# Mutational analysis of a minibinder against a GFA family protein

Target, a GFA family protein from Pseudomonadaceae: MAESYRGACHCGLVRFEVSCMPTEVLRCHCAYCRRKGVLWHAITEAQLCIRSGKEHLREYRFGTLKARHYFCQGCGVSTFSRPAVLPESWVVNLMCVDDLQLQRIENTNSTVLH

Starting binder, 67 residues: SEERRRALIRLAMEYSPDYDDPGPDPELDARIESLLYYLVEAFRSGDDAAFERVYEAAERLIRERRQ

In silico complex, binder last:
């Protein structure tokens, strides 16, 4: 890929890259994600590269134990997760990704009209 | 495709029932979960026509659930 976007947790222990331009924002309203306040973007396995700090990631699972949520053990920030429905994929926390203009790509709102 | 992958994950997130508050209509939820299962099967098999049909059905029920 010609384009790559850098990301990190707050304390900098976990650093990664996303090799695609995020085109949409996904907000999950489950009890876990709502409390974390994460804006997700779905990507493939190949589009996430963990550059450093993989050993500082911790995994959290709940309910059916299919989704795997990763957070930095140093600062607690959620970085990326394996979604339950398609665990070979990643969802990345866009709030961790540098140089994004989230207002420009926020076309899927958590308040999808009823 | 990447587009279909994103659409599948988005739809599952829009459904995402709380594990401690599953909602008032378990039969609607069971049907949605069945459709999501078949949607994943269609995605993995590359059956685009099945994916489109199942996606439309699942999307409709998920919108109904939110009302």
């Amino acid at each position: 890929m010609a384009e790559s976007y850098r990301g990190a947790c707050h304390c900098g222990l976990v650093r990664f890259e996303v090799s695609c331009m995020p085109t949409e924002v996904l907000r999950c309203h489950c009890a876990y994600c709502r409390r974390k306040g994460v804006l997700w973007h779905a990507i493939t396995e190949a589009q996430l590269c963990i550059r450093s700090g993989k050993e500082h990631l911790r995994e959290y699972r709940f309910g059916t134990l299919k989704a795997r949520h990763y957070f930095c053990q140093g600062c607690g920030v959620s970085t990326f997760s394996r979604p339950a429905v398609l665990p070979e994929s990643w969802v990345v926390n866009l709030m961790c990704v540098d140089d994004l203009q989230l207002q420009r790509i926020e076309n899927t709102n958590s308040t999808v009209l009823h | 495709s990447e587009e279909r992958r994103r659409a599948l994950i988005r739809l599952a997130m829009e459904y995402s029932p709380d594990y401690d508050d599953p909602g008032p209509d378990p039969e609607l939820d069971a049907r949605i979960e069945s459709l999501l299962y078949y949607l994943v099967e269609a995605f993995r098999s590359g059956d685009d026509a099945a994916f489109e049909r199942v996606y439309e059905a699942a999307e409709r029920l998920i919108r109904e659930r939110r009302q």

Every structure and outcome here comes from computational prediction, not from experiment. Target residues are labelled as such; all other residues belong to the binder.

The site centres on a hydrophobic patch formed by target Leu26, Cys28, Trp40, Ala42 and Val91, flanked by a loop carrying target Pro83, Val85 and Leu86. Binder helix 1 lies across it, presenting Leu8, Ile9, Ala12 and Met13. At the rim, Arg10 pairs with target Glu24, and Arg44 of helix 2 with target Glu88. In the loop after helix 1, Asp18 hydrogen-bonds to the backbone of target Ala31. Each trial mutates the incumbent, the best design so far, and is compared with it.

## The central patch and its rim

Trial 1 introduces R5A/M13L/E14H/R66Y, and the result is a predicted decline in binding. Met13 reaches target Leu26, Cys28, Trp40 and Val91, whereas branched Leu13 keeps only the last of these and adds target Leu113. Ala5 gives up contacts with target Thr44 and Ser89. His14 and Tyr66 settle against target His114 as the pose shifts. Poorer coverage of the patch is a plausible cause.

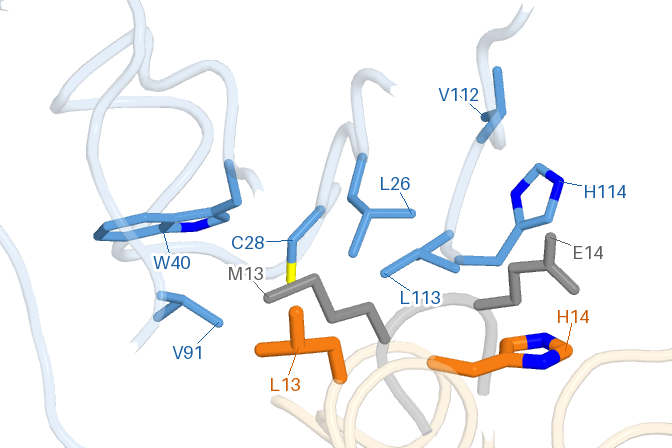
M13L and E14H near target Leu26, Cys28, Trp40, Val91, Leu113 and His114, with old side chains gray, new ones orange and target residues blue. Only one of the repeated predictions is pictured each time, with dashes for its possible hydrogen bonds; the text goes by what most predictions agree on, which may be fewer bonds.

If the binder carries S16P/P24E/A58L/E59R, as in trial 2, it is expected to bind less strongly. Only Ser16 was near the target, grazing its Cys28 and Cys30, and none of the new residues makes a lasting contact. Asp18 loses its hydrogen bond to target Ala31, perhaps because proline restricts the loop backbone.

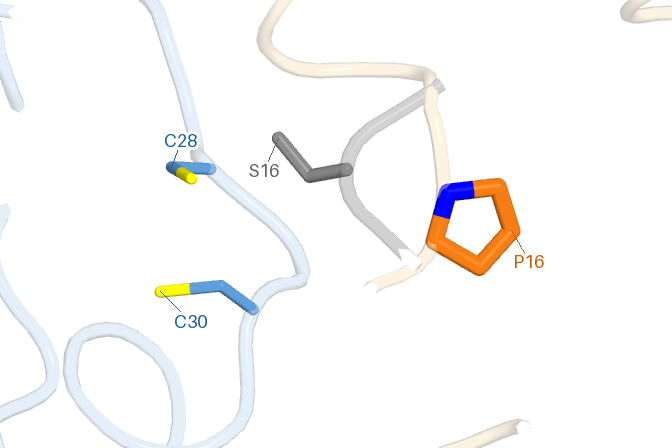
S16P beside target Cys28 and Cys30.

The trial 3 binder, with E2D/R6E/I9V/A12T, is a far weaker predicted hit than the incumbent. Glu6 gains a hydrogen bond to target His41 but brings a negative charge close to target Glu24. Val9 no longer reaches target Pro83 or Leu86, and the shorter Asp2 loses the hydrogen bond to target Gln47. Thr12 still meets target Val85. Charge repulsion and reduced packing may both contribute.

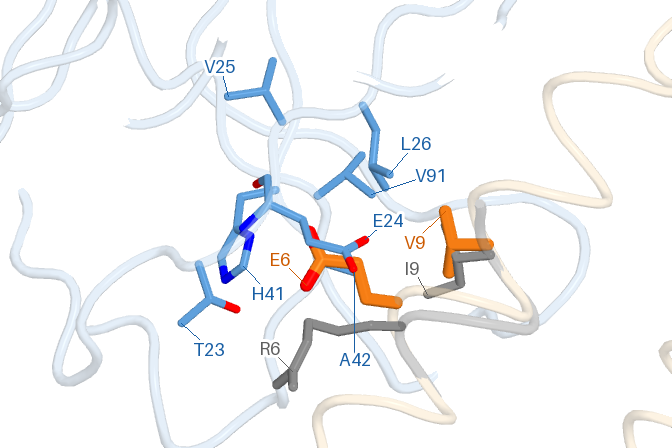
I9V and R6E with target Glu24, Leu26, His41 and Ala42.

In trial 4, evaluating L8R/R10K/Y19R/V40T suggests much poorer binding. The binder adopts a different pose. Arg8 trades hydrophobic contact with target Leu86 for a salt bridge to target Glu88. Lys10, although still positive, leaves target Glu24 and Leu26 for target Thr111. Arg19 moves from target Phe62 to the backbone of target His114, and Thr40 makes no stable contact. The new polar interactions apparently cannot replace those lost.

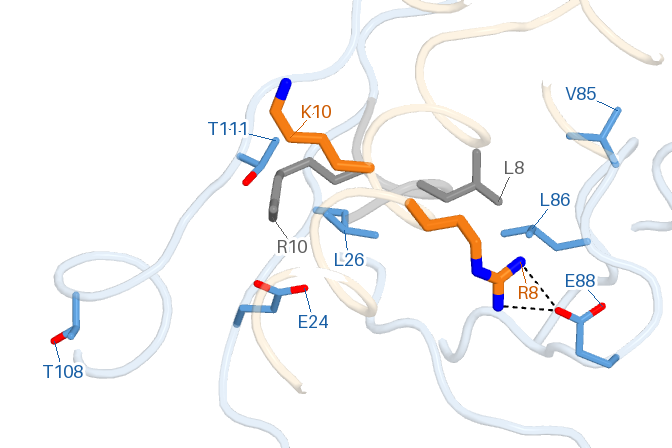
R10K and L8R with target Glu24, Leu26, Leu86, Glu88 and Thr111.

## The N-terminal end of helix 1

Trial 5, E2S/R6Y/F43M/R66T, is predicted to give a worse binder. Tyr6 packs more widely than arginine, against target Glu24, Leu26 and Ala42, and hydrogen-bonds to the target backbone. Met43 preserves contact with target Leu86, while Ser2 and Thr66 lose touch with the target. Losing the Glu2 contacts, or the positive charge near target Glu24, may outweigh the added packing.

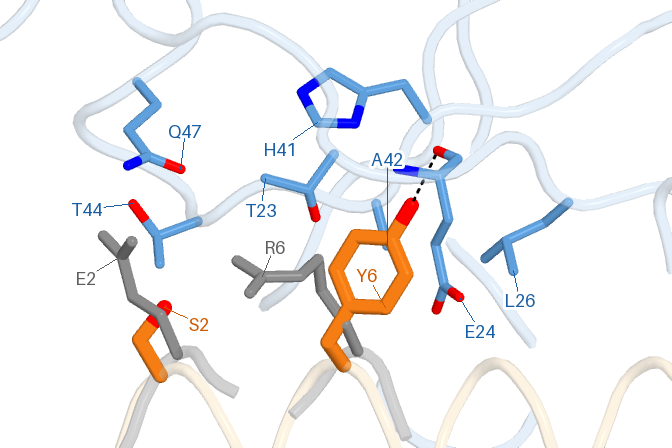
R6Y and E2S with target Glu24, Leu26, Ala42, Thr44 and Gln47.

Introducing E2Y/R5M in trial 6 yields a predicted improvement in binding. Arg5 touched target Thr44 and hydrogen-bonded to target Ser89; Met5 instead lies against target Ala42, Ile43, Thr44 and Leu86. A flexible, nonpolar chain seems well suited to this largely hydrophobic surface. Tyr2 rests on target Thr44 and Gln47 without the former hydrogen bond. The two effects are not separated, and both mutations enter the incumbent.

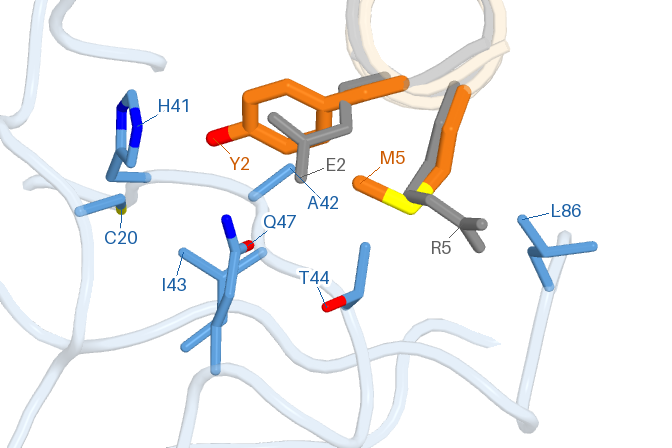
R5M and E2Y with target Ala42, Ile43, Thr44, Gln47 and Leu86.

## The binder loop and neighbouring helices

If the binder is mutated by Y19M/R63S (trial 7), it is expected to bind about as strongly. Met19 abandons the tyrosine's contacts with target Phe62 and Gly63, and position 63 is clear of the target before and after. This peripheral aromatic contact appears dispensable. The incumbent is retained.

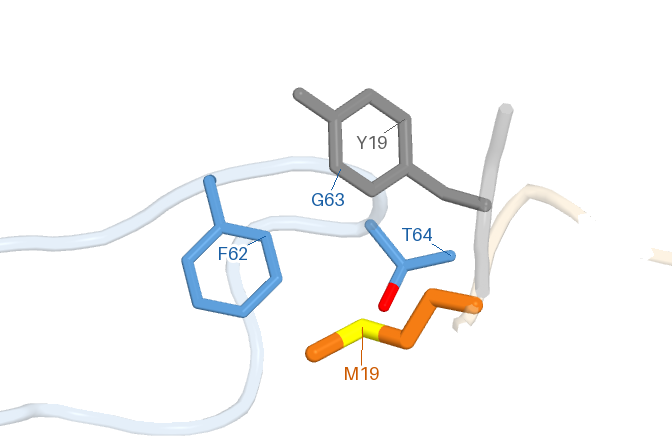
Y19M near target Phe62, Gly63 and Thr64.

With S16G/D21E/V40A/V54L, the binder of trial 8 is a stronger predicted hit. The mutated residues offer little explanation: Gly16 brushes target His29 and Cys30, Ala40 loosens contact with target Val85, and Glu21 and Leu54 have no steady partner. Elsewhere, Leu8 gains target Val85 and Ile9 gains target Pro83, so a more pliable loop or altered internal packing may seat helix 1 better. All four mutations are carried forward.

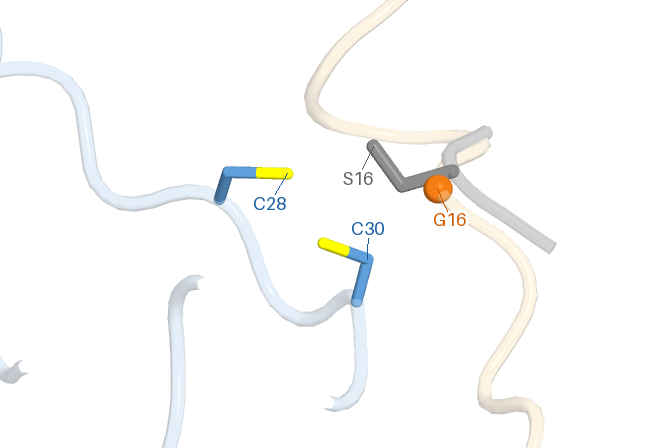
S16G beside target Cys28 and Cys30.

Assessment of M5Q/L8M/A12M/E14R in trial 9 suggests much poorer binding. The complex cannot be modelled with confidence, so the new contacts are unknown. Met5, Leu8 and Ala12 together covered target Ala42, Ile43, Thr44, Val85 and Leu86, while Glu14 had no regular partner. Added polarity at position 5 or bulk at position 12 could disturb that face.

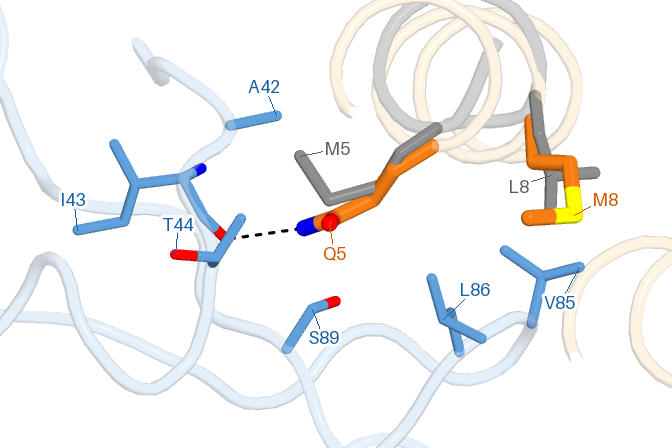
M5Q and L8M with target Ala42, Ile43, Thr44, Val85 and Leu86.

Trial 10, P17K/R66P, is probably a neutral change according to the prediction. Pro17 only skimmed target Cys30 and Ala31, and Arg66 target His114. Neither replacement engages the target, consistent with marginal roles for both positions. Neither is kept.

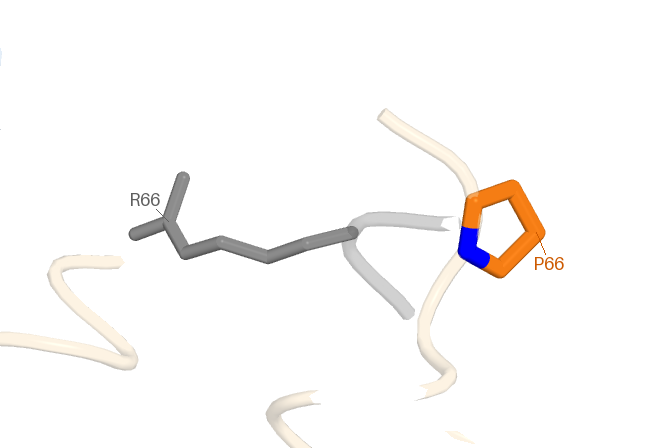
R66P, with the old binder laid onto the new pose and no target residue close enough to be drawn.

Trial 11 introduces M13A/E14D/D20N/Y37P, and predicted binding declines. Ala13 retains target Cys28 but cannot reach target Leu26, Trp40 or Val91, presumably leaving the patch underfilled. Asp14 and Asn20 make little or no contact, and Pro37, although away from the target, may strain helix 2. A new salt bridge from Glu21 to target Arg34 does not make up the difference.

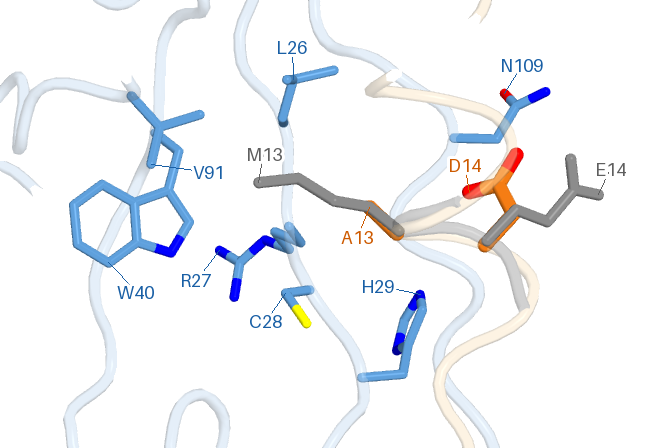
M13A and E14D with target Leu26, Cys28, His29, Trp40 and Val91.

If the binder receives Y2E/L11I/D20G/E64R, as in trial 12, it is expected to bind more strongly. Glu2 restores the hydrogen bond to target Gln47, Gly20 lightly touches target Phe62, and Ile11 and Arg64 stay off the target. Arg6 moves from target Thr23 to target His41 and the backbone of target Ala42. Ile9 gains target Leu86, although Met13 loses target Trp40 and Tyr19 loses target Phe62. The benefit may lie in this resettling of helix 1, and the whole set enters the incumbent.

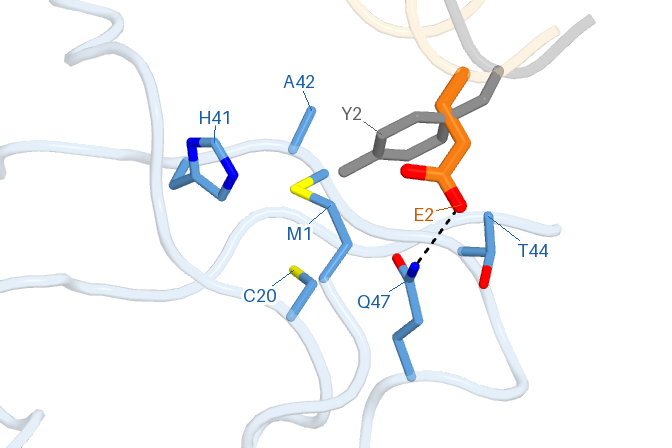
Y2E with target His41, Ala42, Thr44 and Gln47.

The trial 13 binder, with G20W/R66I, is a weaker predicted hit. Trp20 packs against target His29, but Asp18 loses target Cys30 and its hydrogen bond to target Ala31, which Glu21 also leaves. Ile66, like arginine, only grazes target Leu113. The bulky indole probably displaces the loop from more useful contacts.

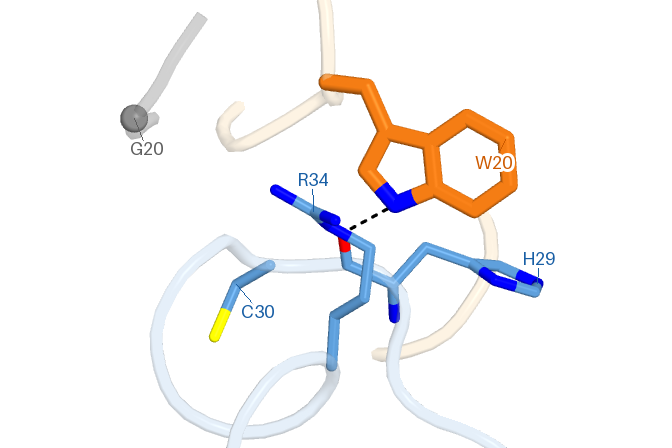
G20W near target His29, Cys30 and Arg34, with the old binder laid onto the new pose.

## The binding face of helix 1

In trial 14, evaluating E2Y/M13T suggests poorer binding. Short, polar Thr13 keeps target Cys28 but loses target Leu26 and Val91. Tyr2 exchanges the hydrogen bond to target Gln47 for packing, and the Arg6 and Ile9 contacts gained in trial 12 disappear. Since tyrosine also featured in the gain of trial 6, position 13 is the likelier liability, though both may matter.

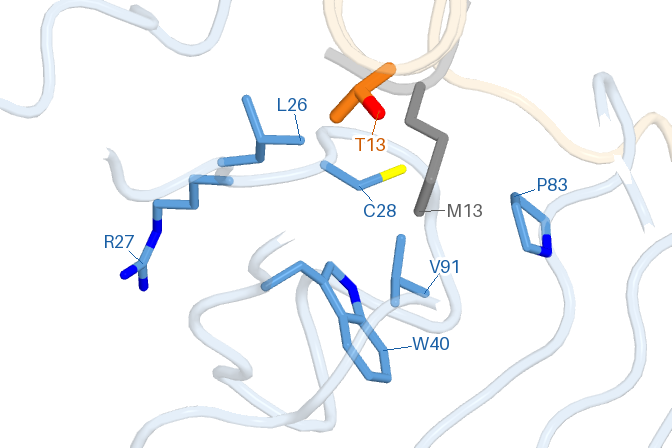
M13T with target Leu26, Cys28, Trp40 and Val91.

Trial 15, E2L/M13A, is predicted to give a worse binder. Leu2 cannot hydrogen-bond to target Gln47, and Ala13 touches only target Leu26. Arg10 and Glu14 also lose the hydrogen bonds that they make in the incumbent to the backbone of target Val25 and Arg27, respectively. As before, a shorter residue at position 13 seems unable to span the patch.

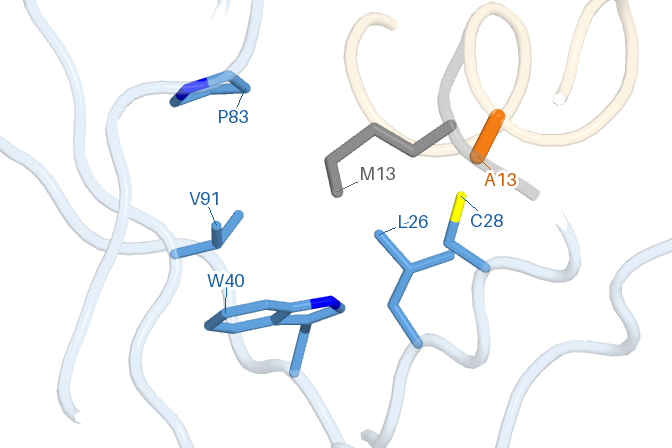
M13A with target Leu26, Cys28, Trp40 and Val91.

Introducing R6W/E14T/D18F/R66S in trial 16 brings a steep predicted decline in binding. Trp6 packs broadly and keeps the bond to the backbone of target Ala42, but loses that to target His41. Thr14 leaves target Arg27 for target Leu113, Phe18 leaves target Cys30 and Ala31 for target Thr64 and Ala84, and Ser66 has no partner. The pose shifts, suggesting that the original polar contacts help hold the binder in register.

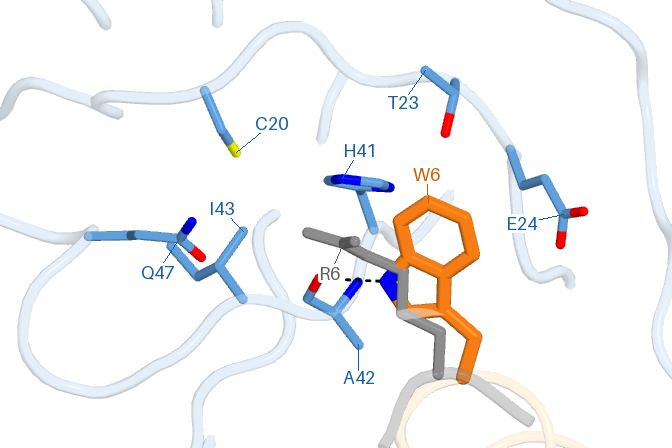
R6W with target Thr23, Glu24, His41 and Ala42.

If the binder is mutated by L8F/E14T/E21R/R66L (trial 17), it is expected to bind far less strongly. Phe8 keeps target Val85 and Leu86, and Leu66 remains marginal. Thr14 again loses target Arg27, while Arg21 cannot pair with the likewise positive target Arg34. Asp18 also leaves target Ala31. The loss of several polar anchors at once is a likely explanation.

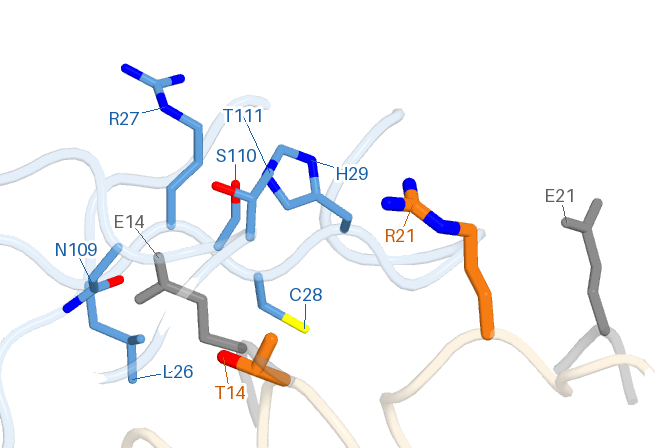
E14T and E21R with target Leu26, Arg27, Cys28 and His29.

With R10Q/A12Y/D18E/F43W, the binder of trial 18 is a far weaker predicted hit. Neutral Gln10 stays on target Leu26 but loses the salt bridge to target Glu24 and the bond to target Val25. The longer Glu18 bonds to target Thr64 instead of target Ala31. Tyr12 and Trp43 gain no partners beyond target Val85 and Leu86. Their bulk may nudge helix 1 away, since Met13 loses target Leu26 and Glu14 loses target Arg27.

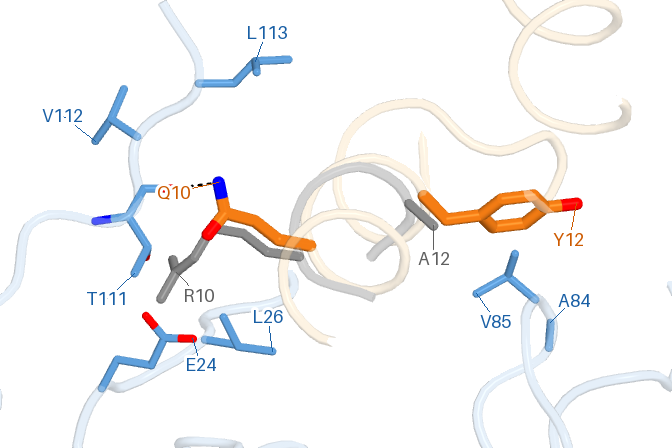
R10Q and A12Y with target Glu24, Leu26 and Val85.

Assessment of I9V/R10A in trial 19 suggests poorer binding. Val9 keeps target Ala42 and Pro83 but falls short of target Leu86. Ala10 touches target Leu26 but can supply neither of the arginine's polar interactions. The pose shifts, and Glu14 and Tyr15 lose target Arg27 and Leu113, respectively. Both truncations plausibly loosen the helix.

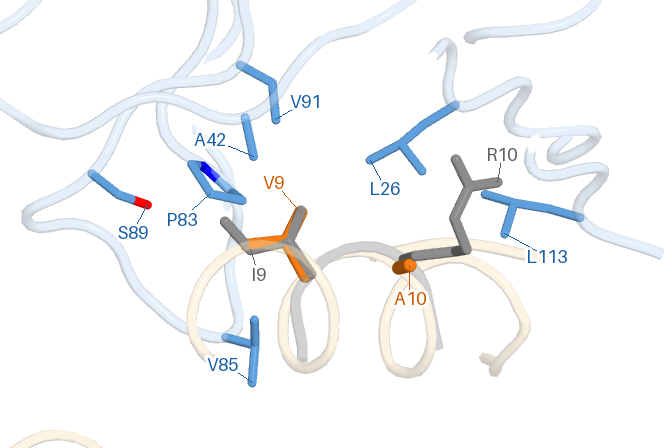
I9V and R10A with target Leu26, Ala42, Pro83 and Val85.

## The assembled interface

The best design is that of trial 12: SEERMRALIRIAMEYGPDYGEPGPDPELDARIESLLYYLAEAFRSGDDAAFERLYEAAERLIRRRRQ

It differs from the start by R5M/L11I/S16G/D20G/D21E/V40A/V54L/E64R, position 2 having returned to glutamate. Its predicted binding is far better than that of the starting design, and its interface is modelled with confidence.

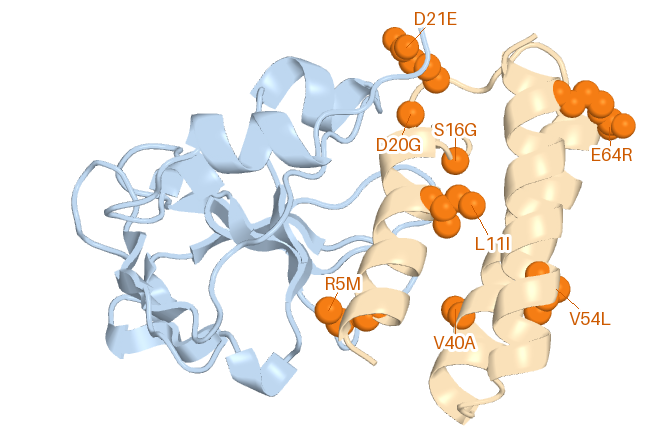
The whole final complex, with the target pale blue, the binder pale orange and side chains that differ from the start as orange spheres.

## What the target asks of a binder

Because mutations were always combined, preferences at single positions remain inferences. The predictions favor a hydrophobic stripe along helix 1: Met5 against target Ala42, Ile43 and Thr44; Leu8 and a small Ala12 against target Val85; Ile9 reaching from target Ala42 to Leu86; and long, unbranched Met13 across target Leu26, Cys28 and Val91. Phe43 adds cover on target Leu86.

Around this stripe they favor matched polar partners: Glu2 with target Gln47, Arg6 with target His41 and Ala42, Arg10 with target Glu24 and Val25, Glu14 with target Arg27, Asp18 with target Ala31, Glu21 with target Arg34, and Arg44 with target Glu88. Glycines at positions 16 and 20 accompany predicted gains, while positions 17, 19, 63 and 66 tolerate some substitution.

The predictions argue against shortening Ile9 or Met13, enlarging Ala12, replacing Leu8 or Arg10, placing negative charge beside target Glu24, and altering the loop in ways that pull Asp18 off target Ala31. Larger aromatic side chains are not favored merely because they add contact, particularly when a hydrogen bond or salt bridge is lost in exchange.